Q: We start from two sequences. The target is prefoldin subunit 6 from Clupeocephala, possibly one domain of it: MAESIQKKLKAELEKYTQIQKDVSMSVSARQKLETQAAENNIVKEELDLLDSSNTVFKLIGPVLVKQDLDEAKATVAKRLEYINGEIQRYETLLKDLEKKSEHQREVLTSLQQDFQKAQGLIAGKMVLLFSQVQLQELSRQSHSRSEEATLATGEGPGNCAEQRTEDNHENTLPMSVT
The starting binder is a 63-residue minibinder: MSDSAERVLLIADADASRERLEEAIRQILAYLREHGQTGVYRIDVIQESEDGLRARERFLVAQ

Predicted complex (target, then binder):
Amino acid sequence: MAESIQKKLKAELEKYTQIQKDVSMSVSARQKLETQAAENNIVKEELDLLDSSNTVFKLIGPVLVKQDLDEAKATVAKRLEYINGEIQRYETLLKDLEKKSEHQREVLTSLQQDFQKAQGLIAGKMVLLFSQVQLQELSRQSHSRSEEATLATGEGPGNCAEQRTEDNHENTLPMSVT
Amino acid sequence: MSDSAERVLLIADADASRERLEEAIRQILAYLREHGQTGVYRIDVIQESEDGLRARERFLVAQ
Repeated sequence: MAESIQKKLKAELEKYTQIQKDVSMSVSARQKLETQAAENNIVKEELDLLDSSNTVFKLIGPVLVKQDLDEAKATVAKRLEYINGEIQRYETLLKDLEKKSEHQREVLTSLQQDFQKAQGLIAGKMVLLFSQVQLQELSRQSHSRSEEATLATGEGPGNCAEQRTEDNHENTLPMSVT
Repeated sequence: MSDSAERVLLIADADASRERLEEAIRQILAYLREHGQTGVYRIDVIQESEDGLRARERFLVAQ
């Protein structure tokens, strides 16, 4: 029983870790796109300052080509449209990942409670058994080597502390909803 | 750099070397000279890939 819960807890923790990785990657990708949007807006602003009397050249490998200004403006505008669409896509993805992360935390909390209950039941039986053995051995001294010290290893897979709400900090989560 | 400077924009691949950009600028100046254009030019150089802007430099050149 406790073994089955522990195996499930490990599996669900791996899912949570993957969600956090996906969030980190998505934030990084969105930030890169925001930088690219800013860079392309600078190009657009430079092109907007030009008129038909100004000249645009494009260097393609070894070849220098005079380029049509309207075509250059259209290319940058289309690129910006794509980049802004991708930014919106990542914003939506991050909202979905946040919902998955919250759900996964609830799953982990429930499993951690179930694991503690299973460990408490086992520990309770061990205490009761030791009490009965102590009564039978009243005429003998006993070694107090405690196997239950190993049960204290239920410090849980590293995320037990994250339940202190913000103590794992927003470091475990990509947000700071405070 | 004055408002009277003629503007030129050079768009190059992100992997273009500095030597290639300098040669391209020389070619642009030769083209402008051949077409009766003299004066002060503001040459903005943009290096980009298909994904966006990688670098920007500005040159002010008189001829």
Where does the binder sit, and what is the surface like?

A: It sits on a stretch of target helix running roughly from K32 to L50, on the strand T55 to L59 just after it, and on nearby residues such as L64, V76 and R79. The binder's first strand, residues 7 to 12, lies along the target strand, with backbone hydrogen bonds from L9 and I11. Around it the target offers greasy side chains (V43, L47, L50, V56, F57, L59, L64) and charged ones (E39, E46, K58, R79). The binder's first helix covers F57, L59 and L64, while its third strand faces the target helix. All structures and outcomes here are computed: models are predicted and judged at the interface, and nothing is measured.

Q: The first mutant is Q27R + D44N, on the binder's first helix and second strand. How does it fare?

A: Computed binding goes up, and this mutant becomes the running best. Q27 only grazes target L64; R27 packs against it and its side chain hydrogen-bonds to the backbone of P62. D44 sits close to target E46, acid beside acid, whereas N44 hydrogen-bonds to E46. Removing that like-charge clash probably helps, though the binder's R42 loses its salt bridge with E46, and the two replacements aren't separated.

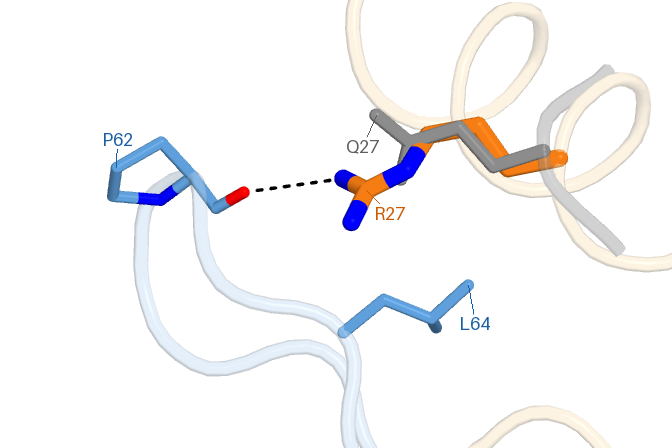
Close-up of the Q27R replacement, old side chain gray and new one orange, near target residues P62 and L64 in blue. These views use one predicted model apiece and draw its polar contacts as dashes; only those that persist from model to model count as bonds in the text.

Q: Next comes R7F + I28L, one replacement on the first strand and one on the first helix. What happens?

A: It underperforms in silico by a wide margin, so the running best stays. R7 packs on target L49 and L50 and makes a backbone hydrogen bond to N54; F7 keeps only L50. I28 touches F57 and L64, and L28 keeps only F57. Both positions lose contact, which may explain the drop, but the pair can't say which matters more.

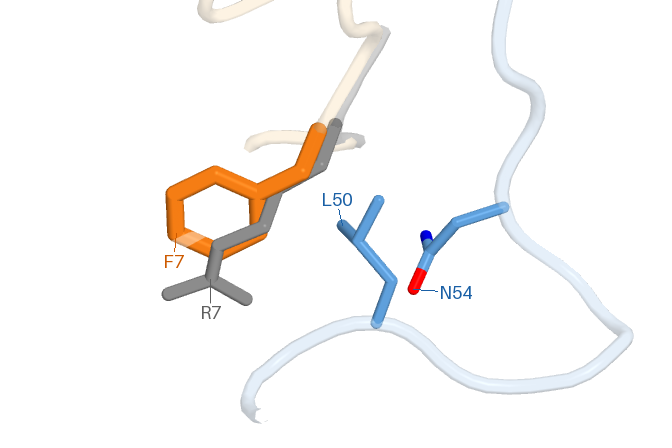
Close-up of R7F, with the old binder laid onto the new pose and target residues L50 and N54 shown.

Q: And L9I + L53F, on the first and third strands?

A: A predicted gain, and the mutant is the new running best. I9 keeps the backbone hydrogen bonds to target T55 and F57 and the packing on L47 and V56, and adds L50. The bigger change in contacts is at 53. L53 packs on T35, while F53 packs on V43, T75, V76 and R79 and has backbone hydrogen bonds to N40. A large aromatic ring plausibly fills this mostly greasy spot better, though the gain belongs to the pair.

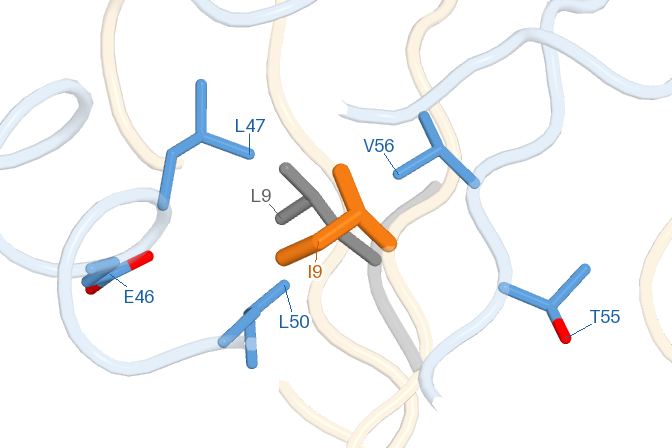
Close-up of L9I beside target residues E46, L47, L50, T55 and V56.

Q: Now S49K + F53Q: a loop residue, and position 53 again. What does the prediction say?

A: A large predicted loss; the running best doesn't change. S49 has a backbone hydrogen bond to target R79, and K49 has no lasting contact. Q53 is left with a glancing touch on E39 in place of all the packing and backbone bonding of F53. Swapping an aromatic side chain for a polar one likely costs greasy contact, but the loss at 49 is mixed in.

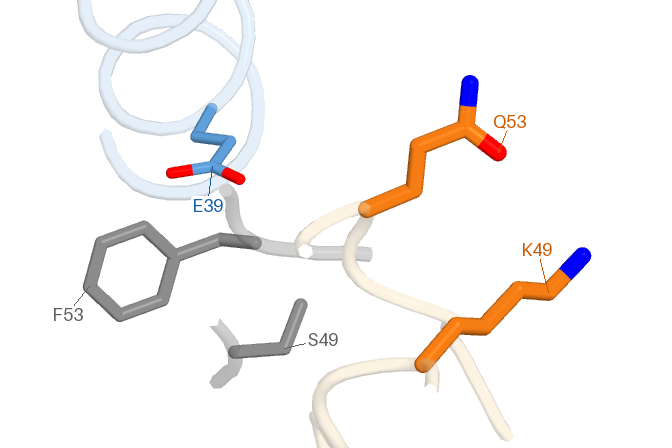
Close-up of F53Q and S49K, with the old binder laid onto the new pose and target residue E39 shown.

Q: What about G52I + R54K, on either side of F53?

A: Computed binding goes down sharply, and the mutant is dropped. The binder shifts on the target. G52 lies near N40, R79 and I83, and R54 packs on E39; neither I52 nor K54 holds a steady contact. Isoleucine is much bulkier than glycine, so crowding may be to blame, but the contacts don't prove it, and K54 may contribute.

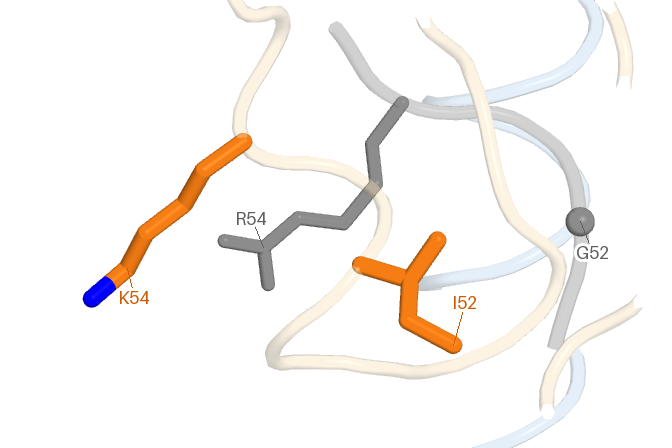
Close-up of G52I and R54K, with the old binder laid onto the new pose and no target residue near enough to be drawn.

Q: Then L10F + F59D. L10 packs on target F57, while F59 has no steady contact with the target. Does it hold up?

A: No, it falls far behind the running best, which stands. The model gives no trustworthy placement for the mutant, so its new contacts can't be read. Putting a charge in place of a phenylalanine that doesn't face the target could disturb the binder's own fold, but that is a guess, and L10F isn't cleared either.

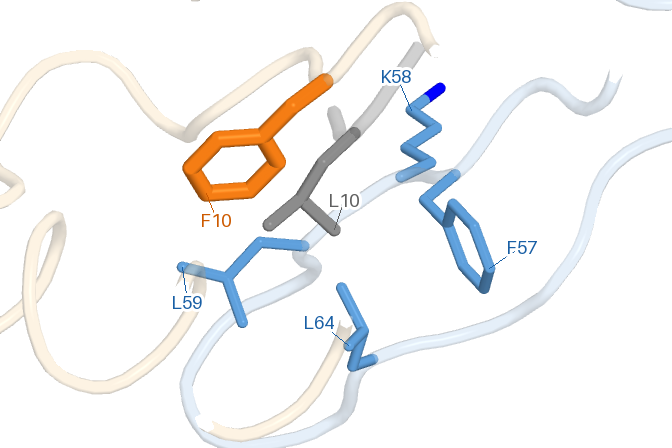
Close-up of L10F near target residues F57, K58, L59 and L64.

Q: V8Q + I9Y puts two new side chains side by side on the first strand. Better or worse?

A: Worse: a plain predicted loss, and the running best is kept. V8 packs on target F57, and Q8 merely brushes it. Y9 gains a hydrogen bond to E46 and still packs on L50 and V56, but gives up L47 and the backbone hydrogen bond to T55. A polar side chain suits the aromatic F57 less well than a greasy one, which may be part of the reason.

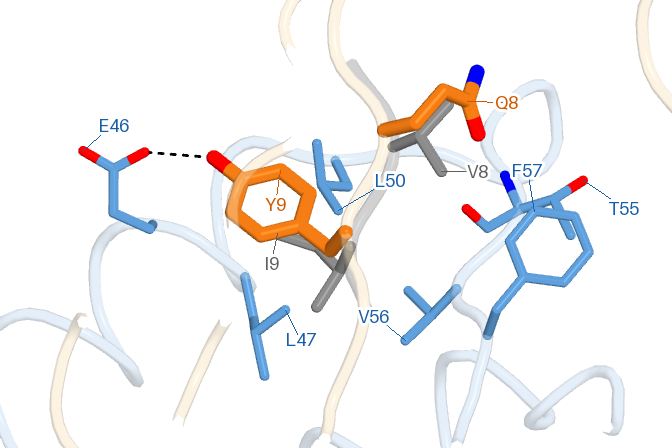
Close-up of I9Y and V8Q with target residues E46, L47, L50, T55, V56 and F57.

Q: L10Y + R54Y revisits two positions with tyrosine. What is the outcome?

A: Another large predicted loss, with no change to the running best. Y10 touches more than L10 did, reaching target F57, K58 and L59, and Y54 still packs on E39. Yet the pose shifts, and the neighbouring I11 and A12 lose their contacts with L59. Perhaps the larger side chain at 10 pushes the strand out of place, though R54Y could share the blame.

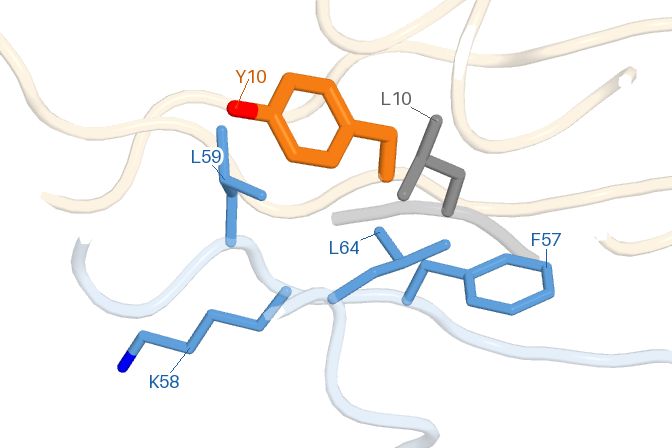
Close-up of L10Y near target residues F57, K58, L59 and L64.

Q: I9V + R56F trims one side chain and enlarges another. How does that mutant do?

A: It underperforms in silico, clearly but not drastically, so it isn't carried forward. V9 keeps target L47, V56 and the backbone hydrogen bonds but loses L50, as expected of a smaller side chain. Position 56 has no steady target contact before or after. F53 also loses its paired backbone hydrogen bonding with N40. The two replacements can't be told apart.

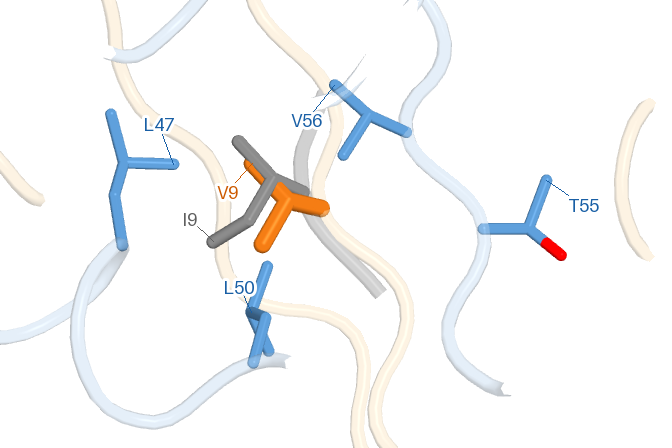
Close-up of I9V with target residues L47, L50, T55 and V56.

Q: E6Y + R54I works at the start of strand one and on strand three. Any change?

A: Practically none: computed binding is level, and the running best remains. E6 only skims target S53 and N54, while Y6 packs on S53 and hydrogen-bonds to its backbone and to T55. I54 still packs on E39, as R54 does. F53 loses its paired backbone hydrogen bonding with N40, which may offset the new contacts.

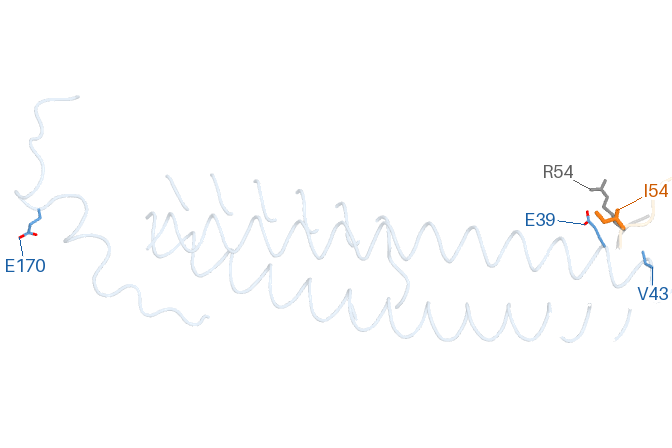
Close-up of R54I near target residues E39 and V43.

Q: And E48P + A55Y? E48 forms salt bridges with target K58 and R79, and A55 lies lightly against V43.

A: Computed binding collapses, and the running best holds. No reliable pose comes out, so the new contacts are unknown. P48 can't carry the negative charge that pairs with K58 and R79, a likely cost, but A55Y arrives with it and may also do harm.

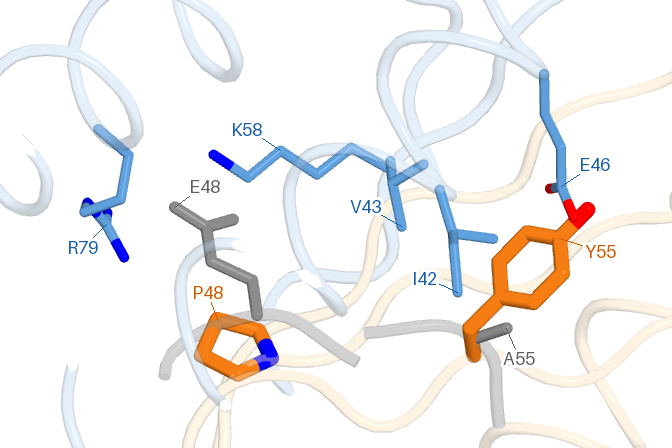
Close-up of A55Y and E48P laid onto the earlier design's pose, with target residues I42, V43, E46, K58 and R79.

Q: S49D + A55P returns to two positions already tried. Which way does it go?

A: Up: it outperforms the running best in silico and replaces it. P55 packs on target I42 and V43, where A55 barely reached V43. D49 loses the backbone hydrogen bond to R79, but the next residue, E50, picks one up. The larger greasy surface of proline is a plausible source of the gain, though S49D isn't ruled out.

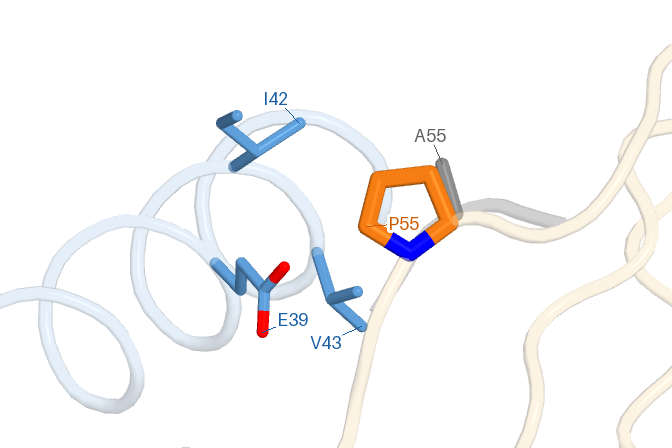
Close-up of A55P with target residues E39, I42 and V43.

Q: A12V + A14P, at the end of the first strand and in the loop after it?

A: No real difference, so the running best stays. V12 packs on target L59 just as A12 does, and position 14 has no steady target contact either way. With the contacts unchanged, a level result is unsurprising.

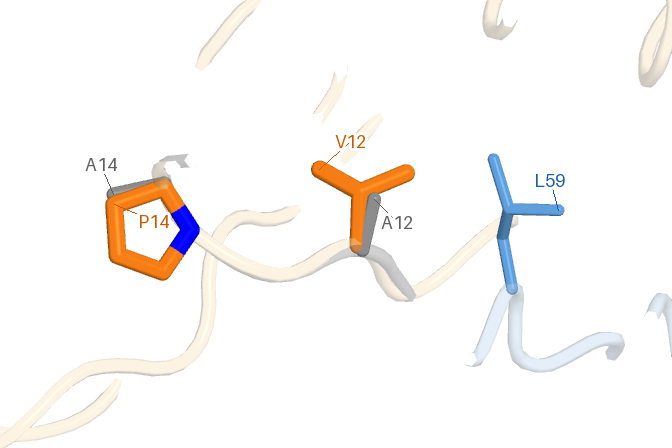
Close-up of A12V and A14P, with the old binder laid onto the new pose and target residue L59 shown.

Q: What does R20A + D51E do, with one replacement on the first helix and one in a loop?

A: It matches the running best without beating it, and isn't kept. R20 packs on target L59, G61 and P62; A20 hardly reaches L59. D51 hydrogen-bonds to Q36 and packs on it, while E51 keeps the packing and forms a salt bridge with K32. The new charge pair may make up for the lost packing.

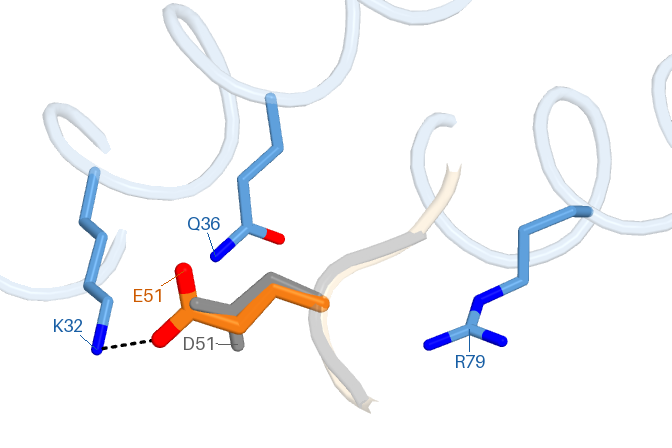
Close-up of D51E with target residues K32, Q36 and R79.

Q: And A16G + D51Y, both in loops?

A: Level again in the prediction, so the running best is unchanged. G16 loses a faint touch on target L59. Y51 still packs on Q36 but drops the hydrogen bond, and the binder's R54 loses its salt bridge with E39. D13 gains backbone hydrogen bonding with L59. These small exchanges may cancel out.

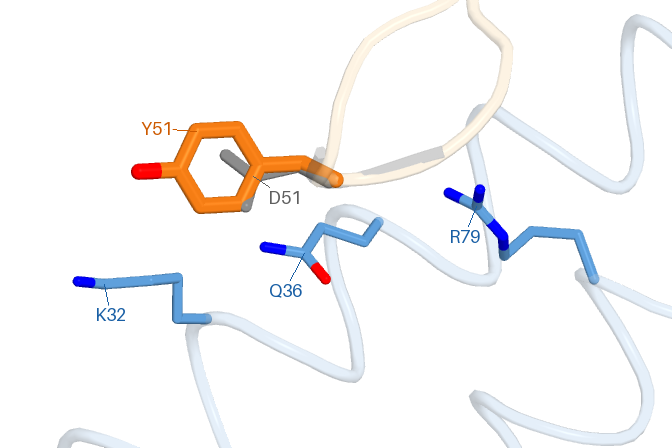
Close-up of D51Y with target residues K32, Q36 and R79.

Q: So which design comes out on top?

A: The S49D + A55P mutant, which also carries Q27R, D44N, L9I and L53F. Its predicted advantage over the start is large, and its modelled interface is confident. N44 and D49 have no listed target contact in the final model, so their value is unclear.
The final binder: MSDSAERVILIADADASRERLEEAIRRILAYLREHGQTGVYRINVIQEDEDGFRPRERFLVAQ

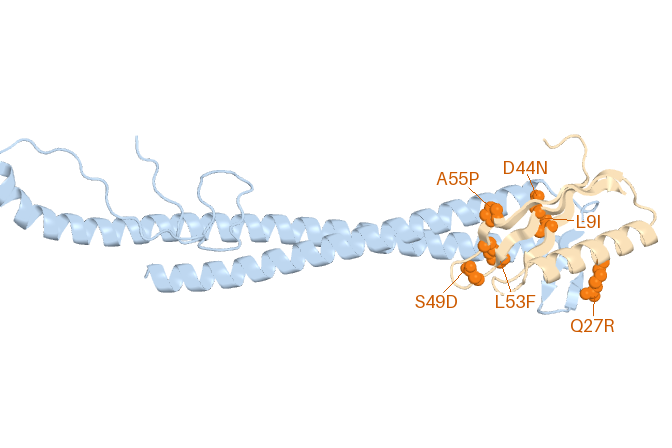
The whole final complex, target pale blue and binder pale orange, with the side chains that differ from the start as orange spheres.

Q: What, then, does this target want from a binder?

A: The predictions favor a greasy first strand laid along target residues T55 to L59. Position 9 does best as isoleucine, which reaches L47, L50 and V56; the valine and tyrosine mutants both score worse, each with a partner replacement. Leucine at 10 is the safe choice, since both aromatic mutants there fail badly, again in company. V8 suits F57, and alanine or valine serves at 12.

On the third strand, the predictions favor a large aromatic side chain at 53, against V43, T75 and V76, and not a polar one. Proline at 55 fits I42 and V43, while tyrosine there comes with a collapse that E48P may have caused. Keeping G52 looks prudent.

Charge should match the surface: an acid at 48 for K58 and R79, and no acid at 44 beside E46. Arginine at 27 adds contact with P62 and L64. Position 51 is tolerant, with aspartate, glutamate and tyrosine all scoring about level. At 54, isoleucine is tolerated in its pair, while the lysine and tyrosine mutants do badly alongside other risky replacements, so that position remains open.